# Fitting a nanobody to a DUF3718 protein

An arginine sits on a loop of the target, a DUF3718 domain-containing protein from Alteromonadales. It shares the binding site with a histidine, a run of aspartates and several nonpolar side chains. The binder is a nanobody of 123 residues.

Target sequence: MKIRAALLSLFISSSALSGELVRGATIEEVANTASNLKVFYIKVKGGNGPCANRSIIFPASQAPSPEAYERAFSIALAAAASGKKIRAHNYIDDDCHGAGFIGMFSE

Starting nanobody: EVQLVESGGGLVQPGGSLRLSCAASGFTFSVAPMGWFRQAPGQEREFVALIFRRETLTDYSDSARGRFTISRDNAKNTVYLQMNSLKPEDTGVYFCAALDEDRAQGSEIYEYWGQGTQVTVSS

Computed backbone of the complex, before any changes:
């Protein structure tokens, strides 16, 4: 049965893609923490994904290097200042508080 | 109401060990990043350790790395700091902290702090 096989494949294969937290959102806020917790975070508006309209935390420990962490912060600042849409990923699971990647769209 | 209550501080000799506990309530503990900070008299509060929802995702200050271990027990809503090879410079008040995303209130990130527990490392 085509429908039963398709449903089983969806349930068995688990279409939950770890990684994409949000796509096509704009940034409402970029912040460090007052306590110097080695993170920065963004609050996003809109987009699609499990972290749409939420806050997304970028831990320094999720970055492959201090340079990569600082580049992520710079991209977040540029996107916030320009109003451009972003995407963000967690390469381990779908936790909005463990992001390792941010990208800014040109439009 | 969010509460963070630290315990386990005390007086210990150099080279000794202590285990701090922080009992948390009033938020969804299992998904919140949790941390430890310390403050010596006349000094600024400084970062010690951080743990995320994923228990293996941790970070430490340079002074703590290799000597201290942060962990969490979601069944008990408690975060721990195991402190080994203690030195006099580890003396201070140790504070538990939480980053809570209030999803009911616009998904703002709030920082919460406990009252602190005193650790004194002295011969």

All structures and binding changes here are computed predictions, not laboratory observations. Residues are numbered sequentially along each chain, not by an antibody scheme. Each trial swaps binder residues in the incumbent, the best design so far, within its binding loops CDR1, CDR2 and CDR3.

## Trial 1

Problem: Val31 to Glu alters a CDR1 residue that grazes target His97, and Ala104 to Ser alters a CDR3 residue with no lasting target contact. True or false: predicted binding changes very little.

Solution: False; it improves, and this variant becomes the incumbent. Neither new residue gains a contact, but binder Ser107 adds a hydrogen bond to the backbone of target Asn53. The benefit may be indirect, and neither swap can be singled out.

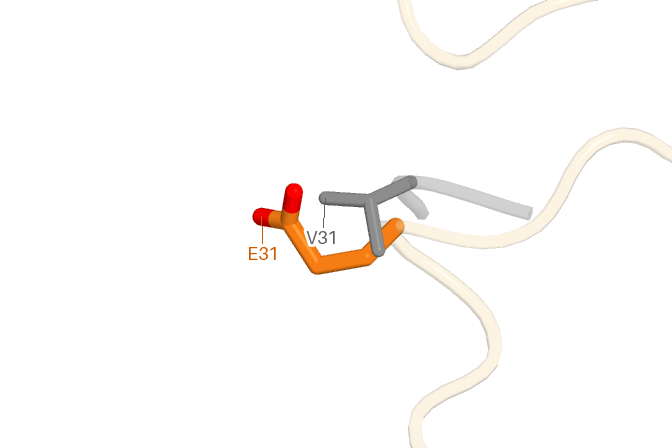
Val31 to Glu, with the old side chain gray and the new one orange; target residues, blue in close-ups, are too distant to appear here. In every panel, a dashed line is a polar contact in that particular model; the text follows the consensus of the predictions, so the two can differ.

## Trial 2

Problem: The swaps are Pro33 to Ala, Leu99 to Asp and Glu108 to Arg. The proline rests on target His97 and the leucine on target Leu37, while the glutamate pairs with target Lys43 near Glu29. Explain briefly how binding changes.

Solution: Predicted binding erodes severely, and the variant cannot be placed reliably on the target. Putting a charge against nonpolar Leu37 may be costly, as may facing Lys43 with another positive side chain.

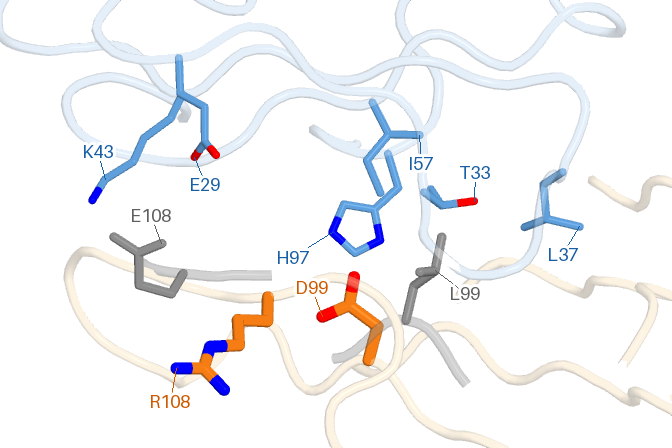
Leu99 to Asp and Glu108 to Arg, with target Glu29, Leu37, Lys43 and Ile57.

## Trial 3

Problem: CDR3 takes Glu101 to Leu and Gly106 to Glu. Glu101 forms a salt bridge with target Arg54 and hydrogen bonds to target His97 and the Ser55 backbone. The glycine's backbone bonds to target Lys43. Could you describe how the variant fares?

Solution: It is predicted to fare far worse, with no dependable bound arrangement. Leucine cannot supply the glutamate's polar bonds, and replacing glycine may also strain the loop.

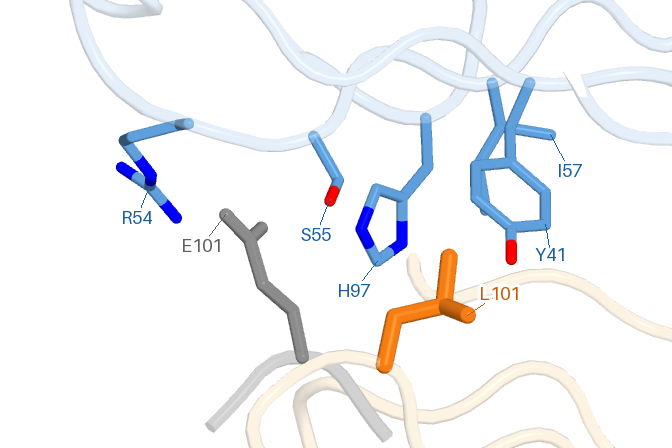
Glu101 to Leu, with target Arg54, Ser55 and His97.

## Trial 4

Problem: CDR3 takes Asp100 to Glu, Arg103 to Leu and Tyr110 to His. Only the arginine steadily touches the target, lying against the similarly charged Arg54. Does this tend to improve or spoil binding?

Solution: It seems to do neither in the prediction, so the incumbent stays. Leu103 keeps the contact without the like charge, while binder Glu108 stops packing against target Lys43. Small effects may cancel.

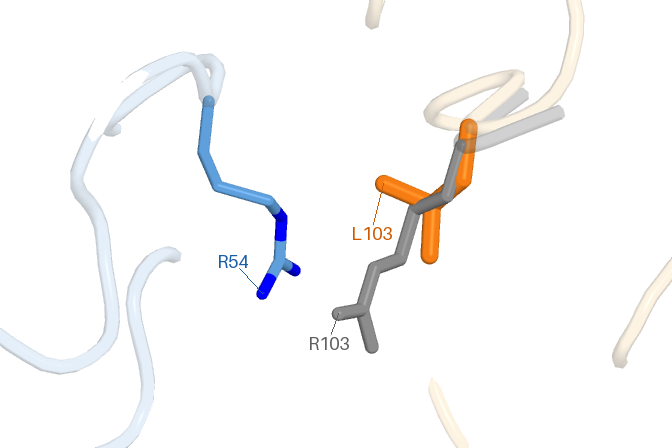
Arg103 to Leu beside target Arg54.

## Trial 5

Problem: Glu101 to Gln and Arg103 to Lys change two neighbors of target Arg54, the first also bonded to target Ser55 and His97. Tell me whether or not this compromises binding.

Solution: Predicted binding is badly compromised, and the new contacts are uncertain. Glutamine keeps glutamate's shape without its charge, which suggests that the salt bridge matters, although the lysine may contribute to the loss.

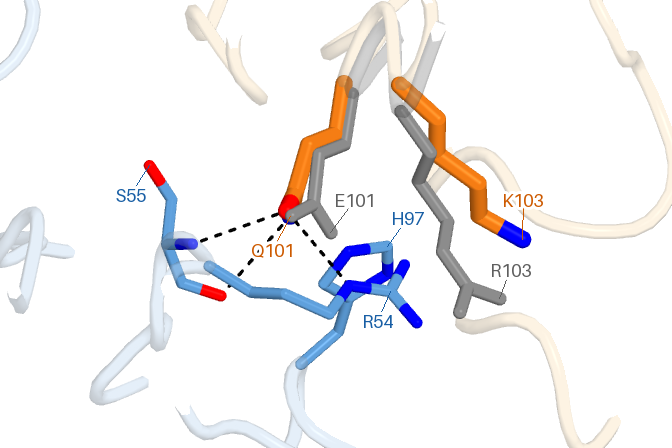
Glu101 to Gln and Arg103 to Lys, with target Arg54, Ser55 and His97.

## Trial 6

Problem: CDR2 takes Leu50 to Lys and Leu57 to Ile. The first leucine brushes target Leu37 and Val39, and the second leans on target Ile92. True or false: predicted binding changes very little.

Solution: False; it deteriorates sharply, and no trustworthy complex emerges. Lysine probably suits its nonpolar surroundings poorly, though isoleucine's different branching could also matter.

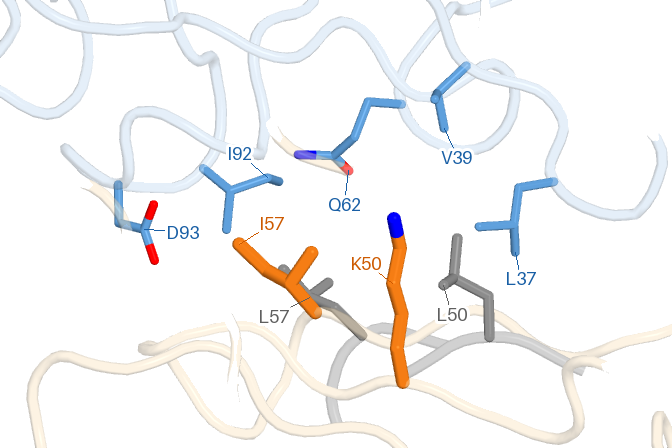
Leu50 to Lys and Leu57 to Ile, with target Leu37, Val39 and Ile92.

## Trial 7

Problem: The swaps are Phe52 to Leu, Thr56 to Ser and Arg103 to Leu. The phenylalanine lies against target Pro59 and the arginine against target Arg54, while the threonine has no regular partner. Explain briefly how binding changes.

Solution: Predicted binding gets a boost, and all three swaps carry forward. Leu52 reaches target Gln62 as well as Pro59, Leu103 still meets Arg54, and Ser56 stays free. Binder Asp59 gains a salt bridge with target Lys38 and binder Pro33 meets target Ile57, although binder Glu31 nears the like charge of target Asp95. Since Leu103 also appears in the neutral trial 4, a better fit at position 52 is a plausible but unproven cause.

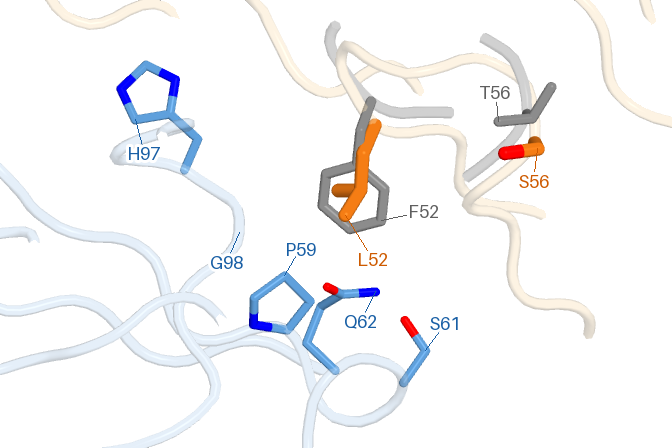
Phe52 to Leu and Thr56 to Ser, with target Pro59, Ser61 and Gln62.

## Trial 8

Problem: The swaps are Leu57 to Ile, Glu101 to Thr and Glu111 to Arg. On the target, the first touches Ile92, the second holds Arg54, Ser55 and His97, and the third meets Thr33 and bonds to the backbone of Ala34 and Ser35. How does the variant fare against the incumbent?

Solution: It fares far worse in the prediction, and its placement is unresolved. Losing two hydrogen-bonding carboxylates is a likely cause, though the isoleucine swap also features in the loss in trial 6.

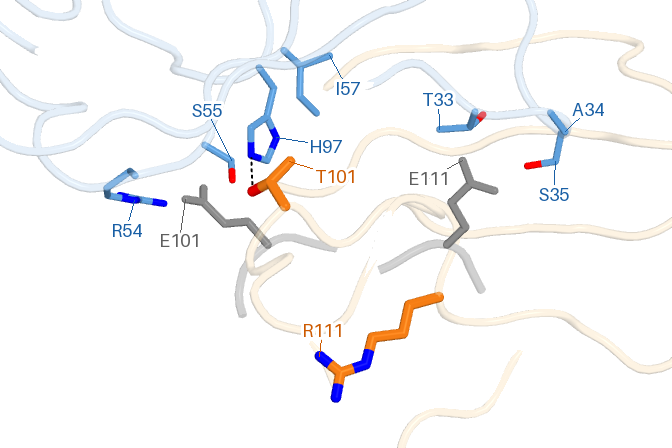
Glu101 to Thr and Glu111 to Arg, with target Thr33, Ala34, Ser35, Arg54 and His97.

## Trial 9

Problem: The swaps are Arg53 to Glu, Leu99 to Phe and Gly106 to Arg. The old arginine forms salt bridges with target Asp93 and Asp94 and touches Asp95. The leucine nestles among target Thr33, Leu37 and Ile57, and the glycine bonds to target Lys43. Would you say this improves or spoils binding?

Solution: It spoils predicted binding greatly, leaving no clear docking position. Repulsion is a reasonable inference, since glutamate would face the aspartates and arginine would approach Lys43. Phenylalanine may add crowding.

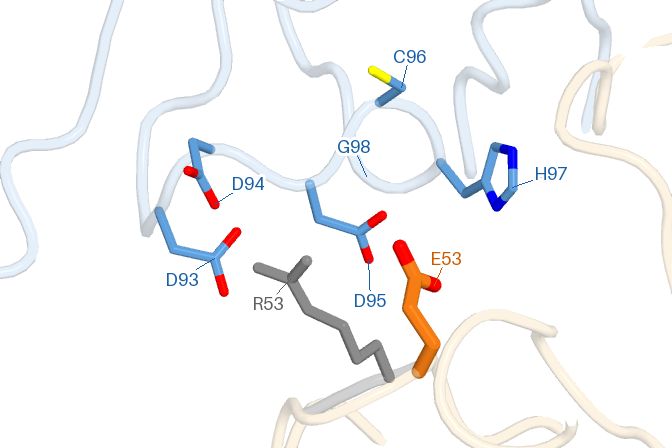
Arg53 to Glu, laid onto the earlier design's pose, with target Asp93, Asp94 and Asp95.

## Trial 10

Problem: Pro33 to Ser changes a residue resting on target Ile57 and His97, and Glu101 to Met changes the partner of target Arg54, Ser55 and His97. Tell me whether or not binding stays intact.

Solution: It is predicted to suffer heavily, with no reliable picture of the interface. Methionine offers length but no carboxylate, so lost polar bonds are again suspected, though the serine's share is unknown.

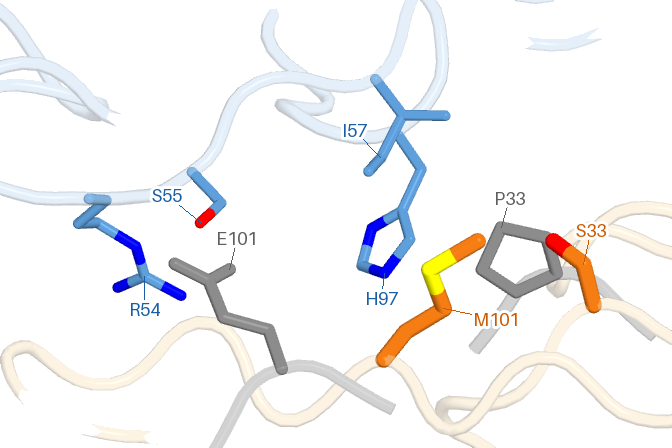
Glu101 to Met and Pro33 to Ser, with target Arg54, Ser55, Ile57 and His97.

## Trial 11

Problem: CDR3 takes Leu99 to Phe and Glu111 to Met. Both old residues touch target Thr33. The leucine also meets target Leu37 and Ile57, and the glutamate bonds to the target backbone at Ala34 and Ser35. True or false: predicted binding changes very little.

Solution: False; it deteriorates greatly. Phe99 keeps Thr33 and Leu37 but loses Ile57, and Met111 only skims the surface, without the hydrogen bonds. Binder Pro33 also leaves target Ile57, and binder Leu52 leaves target Gln62. The larger ring, the missing bonds or both may shift the nanobody.

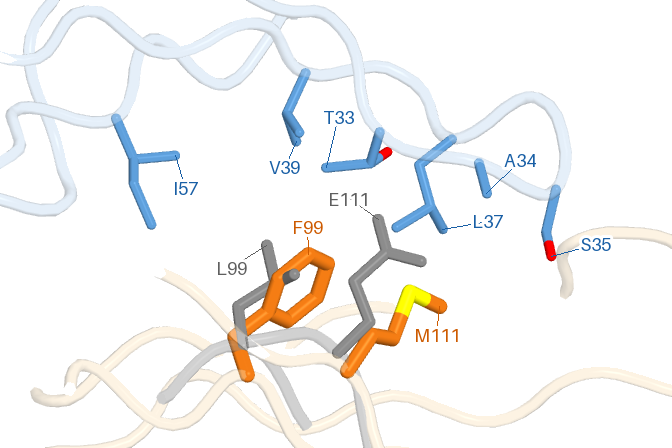
Leu99 to Phe and Glu111 to Met, with target Thr33, Ala34, Ser35, Leu37 and Ile57.

## Trial 12

Problem: The swaps are Glu31 to Leu, Leu52 to Phe and Ser107 to Gly. On the target, the glutamate lies near Asp95 and bonds through its backbone to His97, the leucine touches Pro59 and Gln62, and the serine rests on Arg54 while bonding to Asn53 and Ser55. Explain briefly how binding changes.

Solution: Predicted binding erodes. Leu31 merely grazes His97, Phe52 meets target Val39, Pro59 and His97, and Gly107 retains only the backbone bond to Ser55. Binder Arg53 also loses its salt bridges. The missing polar contacts probably outweigh the ring's new packing.

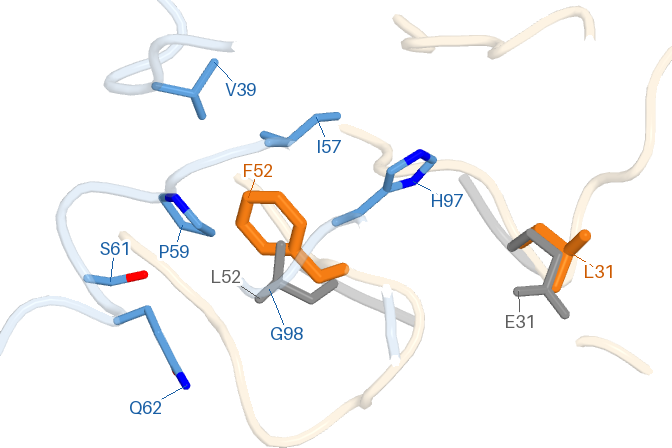
Leu52 to Phe and Glu31 to Leu, with target Val39, Pro59, Gln62 and His97.

## Trial 13

Problem: Pro33 to Val changes the CDR1 residue lying on target Ile57 and His97, and Tyr110 to His changes a CDR3 residue without a steady partner. Could you describe how the variant fares?

Solution: It is predicted to fare better and becomes the incumbent. Val33 touches the same residues only lightly, His110 finds no partner, and binder Arg53 loses its salt bridge to target Asp93. These contacts do not explain the gain.

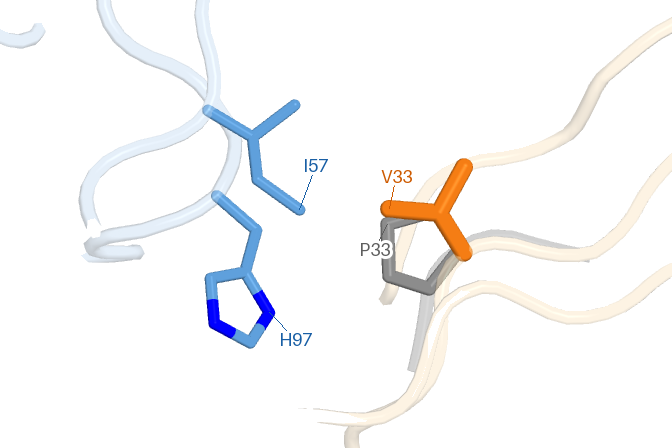
Pro33 to Val, with target Ile57 and His97.

## Trial 14

Problem: CDR3 takes Ser107 to Thr and Ile109 to Tyr. The serine runs along target Asn53, Arg54 and Ser55, and the isoleucine covers target strand residues Tyr41, Ser55 and Ile57. Please say whether this tends to improve or spoil binding.

Solution: It spoils predicted binding severely, and the complex is left ill-defined. Both replacements are larger, so either may crowd a closely fitted stretch.

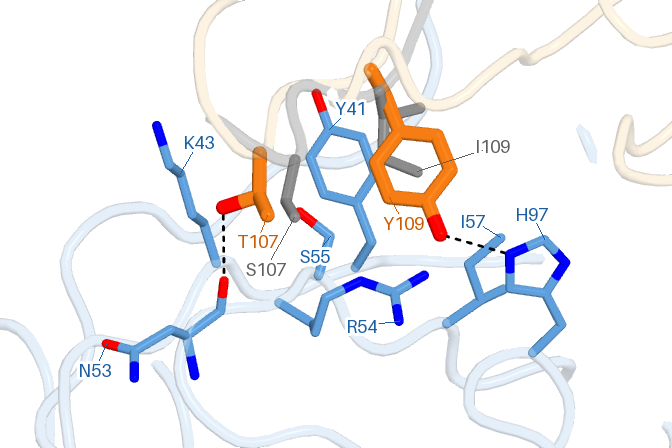
Ile109 to Tyr and Ser107 to Thr, with target Tyr41, Asn53, Arg54, Ser55 and Ile57.

## Trial 15

Problem: Glu101 to Trp and Ser107 to Glu change two partners of target Arg54 and Ser55, which also bond to target His97 and Asn53 respectively. Tell me whether or not this compromises binding.

Solution: It does, greatly, in a prediction that settles on no firm orientation. Tryptophan is bulky and uncharged, and a glutamate at 107 apparently cannot make up for that change.

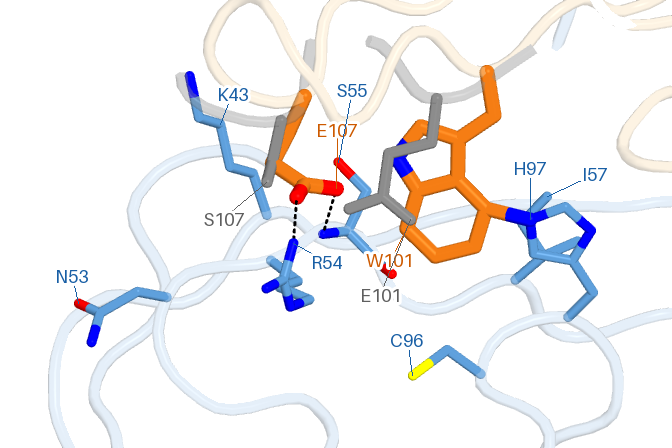
Glu101 to Trp and Ser107 to Glu, with target Asn53, Arg54, Ser55 and His97.

## Trial 16

Problem: Leu52 to Ser changes the contact with target Pro59 and Gln62, and Glu101 to His changes the one with target Arg54, Ser55 and His97. True or false: predicted binding changes very little.

Solution: False; it falls steeply, and new contacts cannot be assigned. Serine probably covers less of Pro59, and histidine has no negative charge to offer the target's arginine.

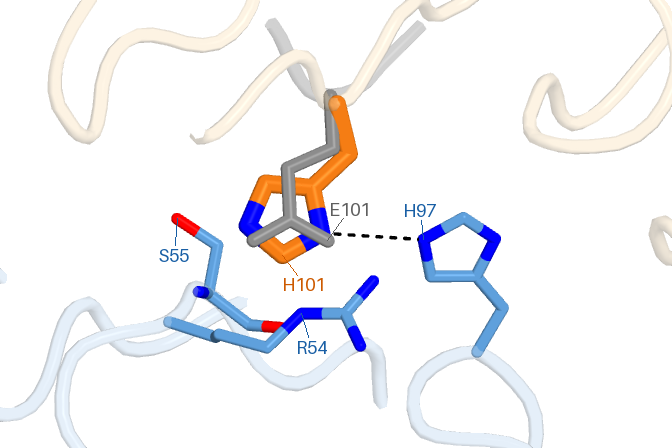
Glu101 to His, with target Arg54, Ser55 and His97.

## Trial 17

Problem: The swaps are Leu50 to Lys, Arg53 to His and Glu101 to His. On the target, the leucine brushes Leu37 and Val39, the arginine pairs with Asp94 and touches Asp95, and the glutamate holds Arg54, Ser55 and His97. Explain briefly how binding changes.

Solution: Predicted binding erodes drastically, with no convincing fit. Removing the charge pairs and placing lysine beside nonpolar residues could each contribute.

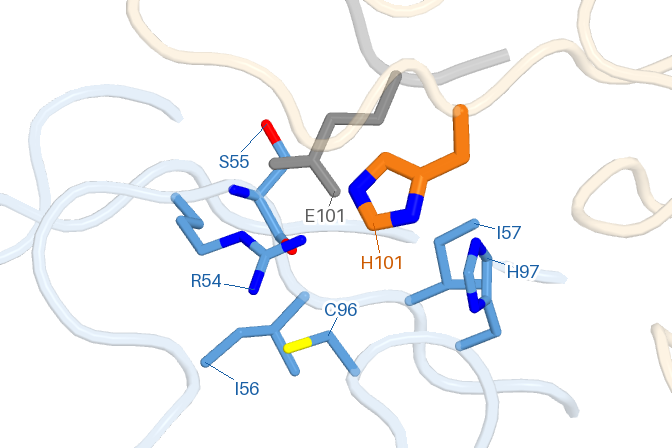
Glu101 to His, with target Arg54, Ser55, Ile57 and His97.

## Trial 18

Problem: Leu52 to His replaces the neighbor of target Pro59 and Gln62, and Glu101 to Thr replaces the partner of target Arg54, Ser55 and His97. How does the variant fare against the incumbent?

Solution: It is predicted to fare far worse, and its bound position is uncertain. Threonine, like the other replacements at 101, lacks the negative charge that seems to matter there. Histidine may also pack less well than leucine.

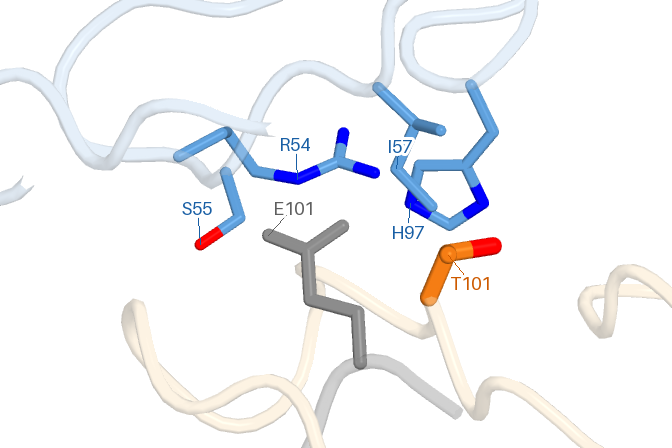
Glu101 to Thr, laid onto the earlier design's pose, with target Arg54, Ser55 and His97.

## What the predictions favor

The best design comes from trial 13 and is predicted to bind far better than the start, with a confidently modelled interface. It carries Val31 to Glu, Pro33 to Val, Phe52 to Leu, Thr56 to Ser, Arg103 to Leu, Ala104 to Ser and Tyr110 to His.

Final nanobody: EVQLVESGGGLVQPGGSLRLSCAASGFTFSEAVMGWFRQAPGQEREFVALILRRESLTDYSDSARGRFTISRDNAKNTVYLQMNSLKPEDTGVYFCAALDEDLSQGSEIHEYWGQGTQVTVSS

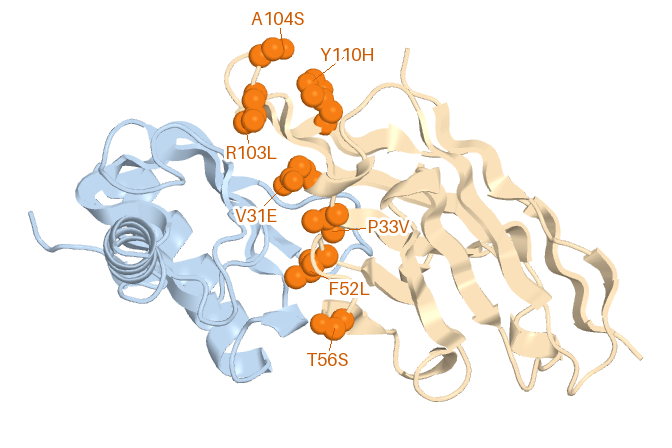
The final complex, with the target pale blue, the binder pale orange and the side chains that differ from the start as orange spheres.

The predictions most consistently favor binder Glu101 facing target Arg54, Ser55 and His97. Every variant lacking it does far worse, though each carries other swaps too. Around it, they favor small residues at binder 106 and 107, where the backbone makes hydrogen bonds, and aliphatic Leu99 and Ile109 over target Leu37, Tyr41 and Ile57. Glu111 is best kept beside target Thr33.

In CDR2, they favor Leu52 against target Pro59 and Gln62, along with complementary charges: binder Arg53 and Arg54 toward the target's aspartates, and binder Asp59 toward target Lys38. Framework Phe37 and Phe47 add packing around target Leu37 and Lys38, though no trial tests them.

As far as grouped swaps can show, the predictions disfavor charge at binder 50 or 99, aromatic bulk at 99 or 109, an acid at 53 and any loss of the carboxylate at 101.